# Tuning a nanobody against a DUF3764 domain-containing protein

Our target is a DUF3764 domain-containing protein. The site we are looking at spans a helical stretch, a loop and a strand, and our binder is a nanobody of 119 residues.

Target sequence: MAVTFVVNYEVKDFNIWKERFESNSENRDKAGIKATPYREIQDSNKVYVIGQAPSVEILQGMFGNPKFVELMKQAGVISEPNVVLLQNS

Starting nanobody: QVQLQESGGGLVQSGGSLRLSCAASRNAILLMAMGWYRQAPGNQRELVASILNDGSTNYVDSVKGRFTISRDIAENTVYLQMNSLNPEDTAVYYCKGERAGISGDLDYWGKGTQVTVSS

Computed backbone of the complex, before any changes:
């Protein structure tokens, strides 16, 4: 039912991306998605977002939506997202 | 990158049923709208059924009520249940995945699986 996810990608400028990520919090809240941004210690433009969604279907509705892809482009994302789904036992 | 592999095709009598499966690379269909297409000899490849990111489904009129598309996102698999088959359904069936990407739209096709319906 609930799912934990990790999404990683590369961005042009972490600070610009982070501002856009934080400004998008209302859309995440509407979908019931919680997410925390991180970046690699040795490469500040490699971003990881770790979070939870109420279901895999809700997560697909966000990540597969062309509007969301456009927001990622505007935030400076420059690589295709890699998504890993995780479960607790 | 993304790989799609169909299975479940074969020879079946008119009135029979088959279930096609399309296995995708891990986590691939999470990001994609999925569909089944078919191509009979001498014809263009045509859409049969699709399932969009929000779970909504569409069917070409000739298969409505007989075919059902479904998916299991966690297993990265899309299905096509085909009932009440008739010879006009004979074709190679292809799985397709599509999505908006960072660098442009992305389409992925499987290699196809043959379905042959005898009268």
């Amino acid at each position: 039912m609930a799912v934990t996810f990790v999404v990683n990608y590369e961005v042009k400028d972490f600070n610009i991306w982070k501002e856009r990520f934080e400004s998008n919090s209302e859309n995440r809240d509407k979908a019931g998605i919680k997410a925390t941004p991180y970046r690699e210690i040795q490469d500040s433009n490699k971003v990881y977002v770790i979070g939870q969604a109420p279901s895999v279907e809700i997560l697909q509705g966000m990540f597969g939506n062309p509007k969301f892809v456009e927001l990622m482009k505007q935030a400076g994302v420059i690589s295709e997202p890699n998504v890993v789904l995780l479960q607790n036992s | 990158q993304v790989q799609l592999q169909e299975s479940g095709g074969g020879l079946v009598q008119s009135g029979g049923s088959l279930r096609l499966s399309c296995a995708a690379s891990r986590n691939a269909i999470l990001l994609m709208a999925m569909g089944w297409y078919r191509q009979a000899p001498g014809n263009q490849r045509e859409l049969v059924a699709s399932i969009l990111n929000d779970g909504s489904t569409n069917y070409v009129d000739s298969v409505k009520g007989r075919f059902t598309i479904s998916r299991d996102i966690a297993e990265n698999t899309v299905y096509l249940q085909m009932n009440s088959l008739n010879p006009e359904d004979t074709a190679v069936y292809y799985c397709k995945g599509e999505r908006a990407g960072i660098s442009g739209d992305l389409d992925y096709w499987g290699k196809g699986t043959q379905v042959t319906v005898s009268s």

Numbering runs sequentially along each chain, with no antibody scheme. The nanobody's CDR1 loop lies by target Gln60, Phe63 and Val83, CDR2 meets Gly64, and CDR3 reaches the loop from Val77 to Glu80. Every structure and change in binding here is computed, not measured.

## Leu30 to Glu

Consider Leu30 to Glu, in CDR1. The leucine rests against target Leu59, Gln60, Phe63 and Val83, and its backbone hydrogen-bonds to Gln60. Predicted affinity is sharply lowered. No reliable pose emerges, but a charge probably suits this greasy patch poorly.

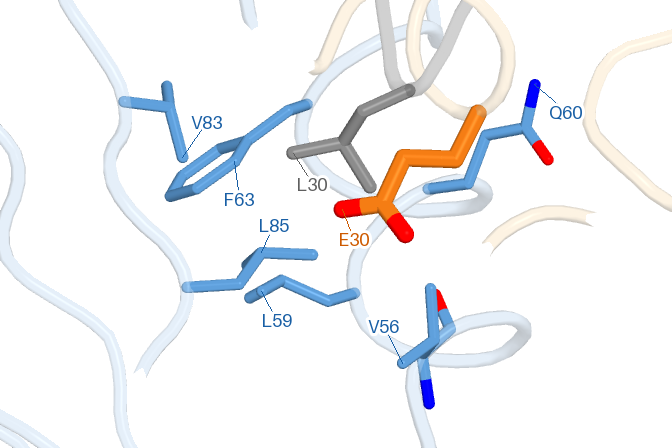
Leu30 (gray) to Glu (orange), overlaid on the earlier pose, with target Leu59, Phe63 and Val83 (blue). Each close-up shows one of several predicted models, with close polar atoms joined by dashes; the text goes by what most predictions agree on, which may be fewer bonds.

## Leu30 to Arg, Ile102 to Leu

Now the same leucine becomes Arg, and CDR3's Ile102 becomes Leu. The isoleucine touches target Lys73 and Val77 through Glu80. With both mutations, the modelled binder holds the target far less firmly. Its placement is uncertain, and we cannot divide the blame from this pair alone.

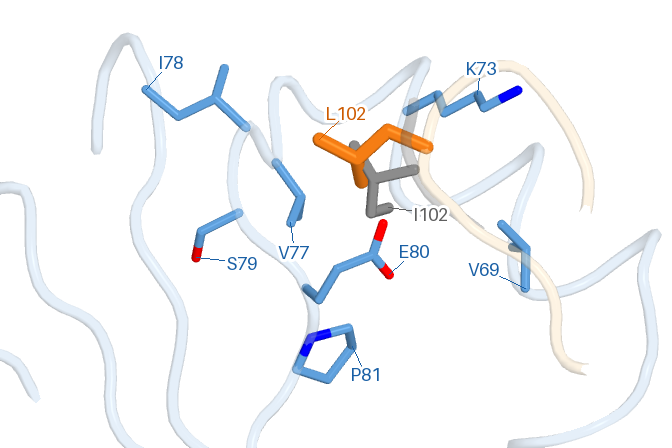
Ile102 to Leu, overlaid on the earlier pose, with target Lys73 and Val77 through Pro81.

## Leu30 to Arg

Following Leu30 to Arg alone, at the patch around target Phe63, the complex is predicted to be far less stable. Again there is no dependable pose. Arginine is enough to do the damage, suggesting that neither charge is welcome.

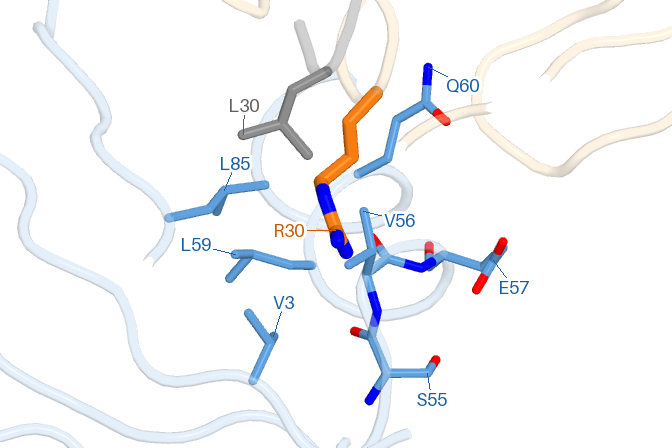
Leu30 to Arg, overlaid on the earlier pose, with target Val56, Leu59 and Gln60.

## Ile29 to Thr

Next we evaluate Ile29 to Thr, where the isoleucine offers only a backbone hydrogen bond to target Gln60. The result is a tighter predicted binder, and it becomes our working design.

Thr29 settles against target Leu59, Gln60 and Phe63, while binder Leu30 trades packing on Leu59 and Gln60 for Pro81. Binder Asn27 and Leu31 gain hydrogen bonds to Asn82 and Gln60, respectively. The benefit may come from this reseating of the loop.

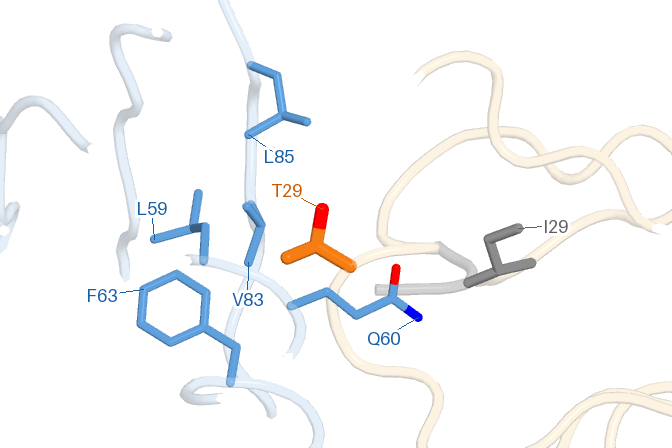
Ile29 to Thr, with the old binder overlaid on the new pose, beside target Leu59, Gln60 and Phe63.

## Leu31 to Ile

Binder Leu31 now holds target Gln60 through its backbone. After Leu31 to Ile, computed affinity is lower. That bond survives, so the contacts leave the loss unexplained.

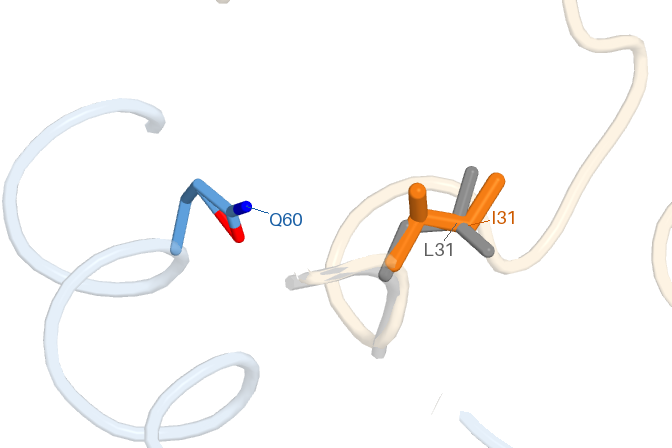
Leu31 to Ile, beside target Gln60.

## Leu30 to Tyr

Consider Leu30 to Tyr, with the leucine now against target Phe63, Pro81 and Val83. Relative to the working design, predicted affinity is lowered. The pose shifts, the tyrosine meets target Gln60 and Gly61, and binder Asn27 loses its hydrogen bonds to the strand. The ring may be too bulky for leucine's place.

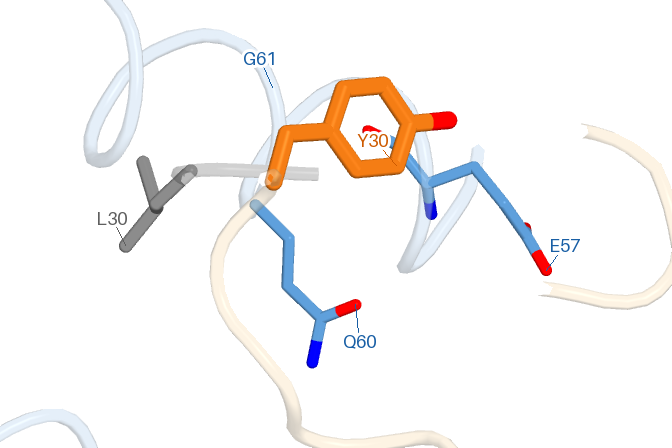
Leu30 to Tyr, with the old binder overlaid on the new pose, beside target Gln60 and Gly61.

## Asn27 to Gly, Ile102 to Phe

Binder Asn27 hydrogen-bonds to target Asn82 and the Val83 backbone, while Ile102 lines the target's loop. With Gly and Phe in their respective places, the modelled binder grips far less firmly. It cannot be placed reliably, and either mutation could be responsible.

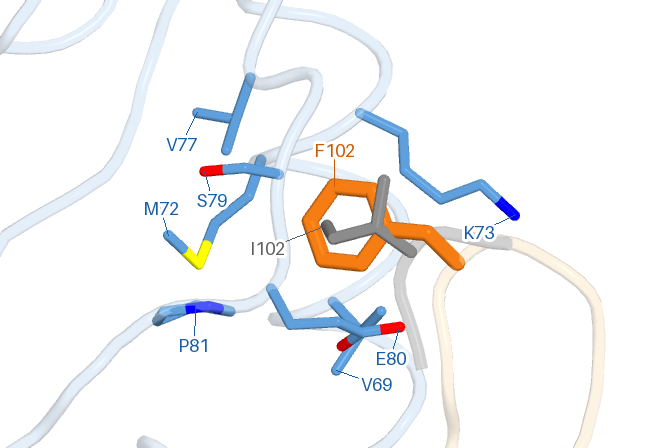
Ile102 to Phe, with target Val69, Met72, Lys73 and Val77.

## Asn53 to Leu

In CDR2, Asn53 currently touches and hydrogen-bonds to target Gln60. Following Asn53 to Leu, the computed complex is much less stable. We have no trustworthy pose, but leucine may give up that bond without supplying anything in return.

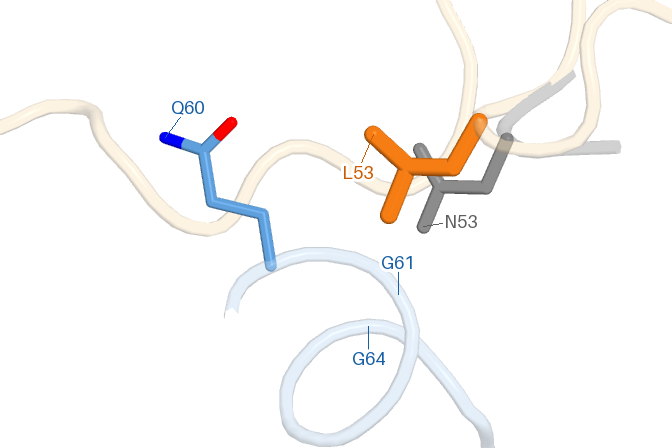
Asn53 to Leu, with target Gln60, Gly61 and Gly64.

## Leu30 to Asn

Now we evaluate Leu30 to Asn, back at target Phe63, Pro81 and Val83. This is a far looser predicted binder, with no settled pose. Asparagine is close to leucine in size, so polarity is the likely problem.

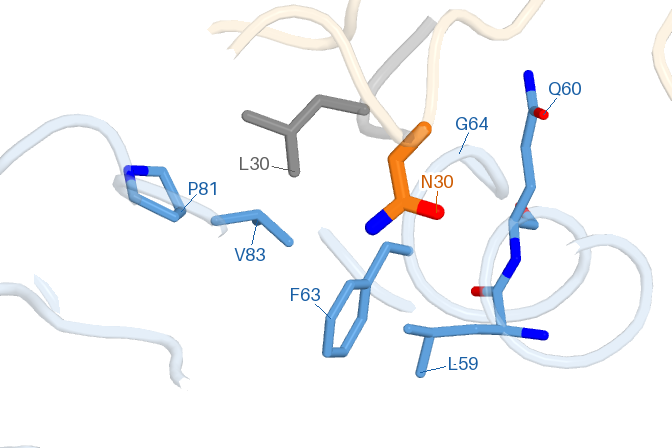
Leu30 to Asn, overlaid on the earlier pose, with target Phe63, Pro81 and Val83.

## Thr29 to Val, Leu30 to Tyr

Binder Thr29 touches target Leu59, Gln60 and Phe63, sharing the last with Leu30. After Thr29 to Val and Leu30 to Tyr, expected affinity is lower. Valine meets target Val83, tyrosine meets Phe63, and binder Asn27 loses its bond to Asn82. Tyrosine was already unfavorable alone, and valine does not rescue it.

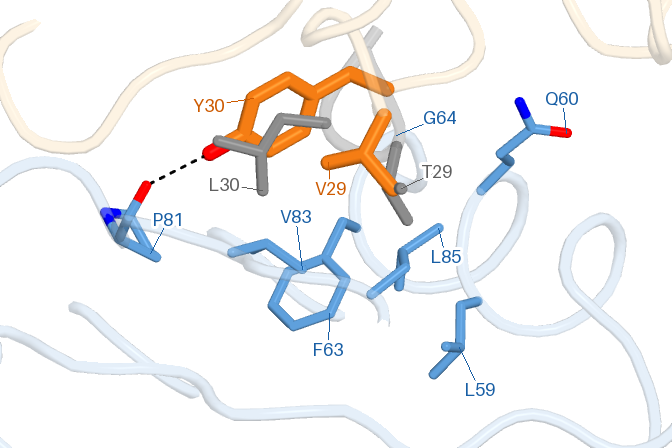
Thr29 to Val and Leu30 to Tyr, with target Gln60, Phe63 and Val83.

## Asn27 to Val

Consider Asn27 to Val, replacing the side chain bonded to target Asn82 and Val83. Predicted affinity is greatly lowered. Valine only grazes target Gln60 and Val83, and binder Thr29 loses packing on Leu59 and Gln60. Asparagine's hydrogen bonding probably helps position CDR1.

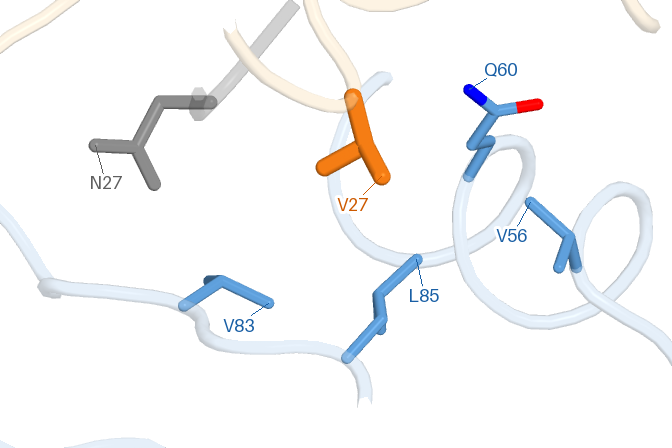
Asn27 to Val, with the old binder overlaid on the new pose, beside target Gln60 and Val83.

## Asn27 to Met

With Asn27 to Met, at that same contact with the target's strand, the modelled binder holds less firmly. Methionine's backbone bonds to target Gln60, but the strand hydrogen bonds go, as does binder Thr29's packing. Once more, a nonpolar side chain seems a poor substitute.

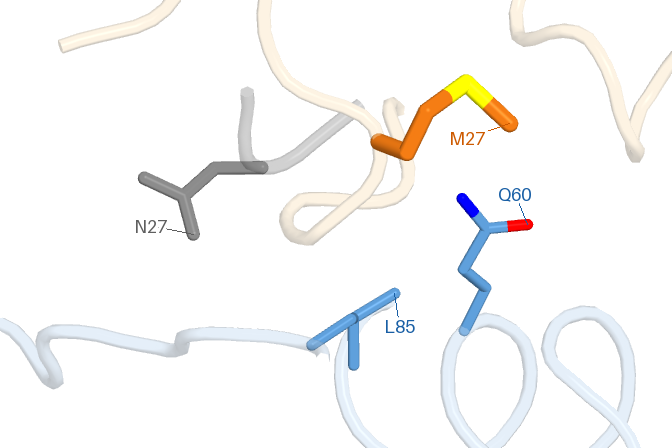
Asn27 to Met, with the old binder overlaid on the new pose, beside target Gln60 and Leu85.

## Met32 to Lys, Asn53 to Trp

Binder Met32 leans on target Pro66, and Asn53 bonds to Gln60. Following Met32 to Lys and Asn53 to Trp, the predicted complex is more stable, and we carry both forward.

Lysine keeps the Pro66 contact, while tryptophan spreads over target Gly61, Gly64, Asn65 and Pro66. Binder Thr29 and Arg99 gain hydrogen bonds to the backbones of Gly64 and Pro81, respectively. Glycines leave an open surface that a broad ring may cover better than leucine could, although neither mutation is tested alone.

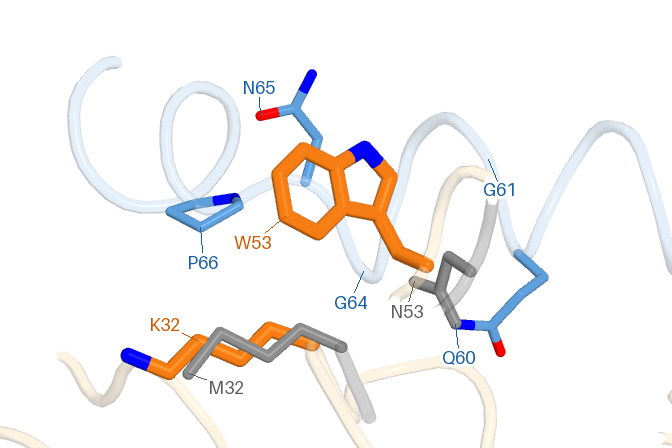
Asn53 to Trp and Met32 to Lys, with target Gly61, Gly64, Asn65 and Pro66.

## Ile102 to Pro

We turn to Ile102 to Pro. The isoleucine lies along target Val77 through Glu80, its backbone bonded to Glu80. The variant is a looser predicted binder. Proline touches only target Pro81, and the backbone bonds from binder positions 102 and 103 to Glu80 disappear. Its rigid ring and missing amide hydrogen plausibly disrupt that pairing.

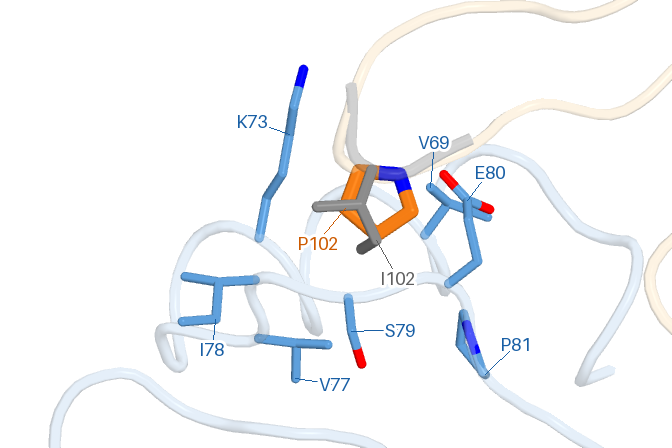
Ile102 to Pro, with target Val77 through Pro81.

## Ala28 to Ile

Binder Ala28 just brushes target Gln60. After Ala28 to Ile, computed affinity is much higher, and this becomes the working design. The backbone at 28 now bonds to Gln60, while binder Asn27 gives up its Asn82 bond and nestles against target Val83 and Leu85. The new side chain shows no packing on the target, so it may act by shaping CDR1.

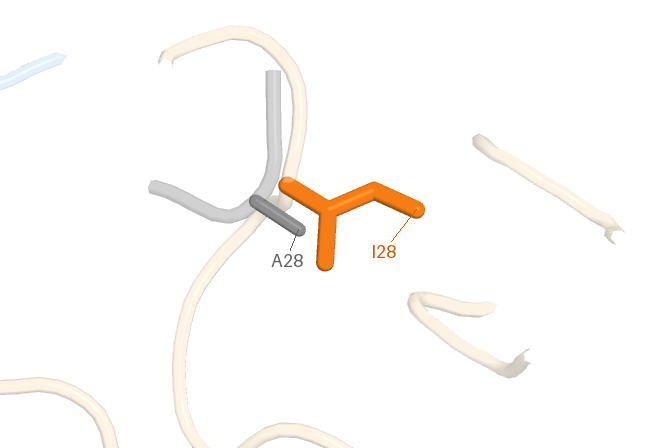
Ala28 to Ile, with no target residue near enough to draw.

## Thr29 to Ile

Consider Thr29 to Ile, restoring the original residue. The threonine now touches target Gln60 and bonds backbone to backbone with Gly64. Predicted affinity is essentially neither raised nor lowered, so threonine stays. Isoleucine contacts target Val56, Leu59, Gln60, Phe63 and Val83, yet that wider contact brings no clear gain. Threonine's earlier advantage apparently depends on its surroundings.

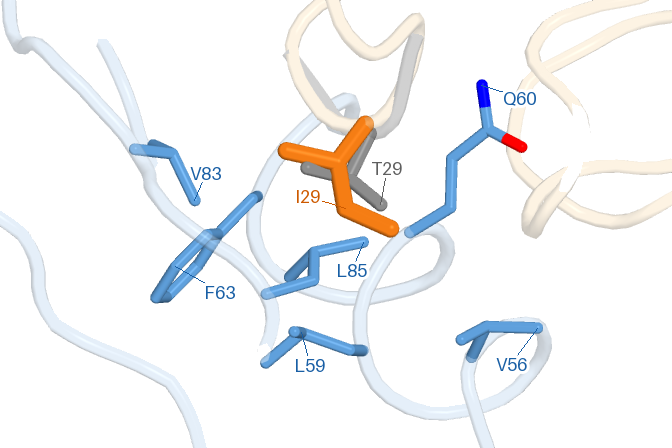
Thr29 to Ile, with target Val56, Leu59, Gln60, Phe63 and Val83.

## What this target wants

Our best design combines Ala28 to Ile, Ile29 to Thr, Met32 to Lys and Asn53 to Trp. It is predicted to bind far better than the start, with a confidently modelled interface.

Final nanobody: QVQLQESGGGLVQSGGSLRLSCAASRNITLLKAMGWYRQAPGNQRELVASILWDGSTNYVDSVKGRFTISRDIAENTVYLQMNSLNPEDTAVYYCKGERAGISGDLDYWGKGTQVTVSS

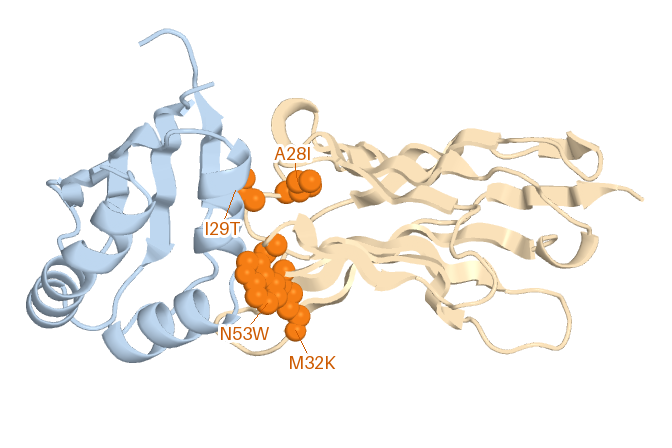
The whole final complex, with the target pale blue, the binder pale orange and the changed side chains as orange spheres.

So what do the predictions favor? In CDR1, they favor Asn27 bonding to the target's Val83 backbone, and a medium-sized hydrophobic Leu30 against Pro81 and Val83. Ile28 and Leu31 present their backbones to target Gln60, which framework Arg71 and Ile73 also engage. In this setting, position 29 accepts Thr or Ile.

Elsewhere, they favor aromatic Trp53, paired with Lys32, over the target surface from Gly61 to Pro66. In CDR3, Ile102 lies along the target's loop, its backbone bonded to Glu80, which also forms a salt bridge with binder Arg99.

The predictions argue against charge, a polar amide or a bulky tyrosine at binder position 30, nonpolar replacements at 27, isoleucine at 31, leucine at 53 and proline at 102.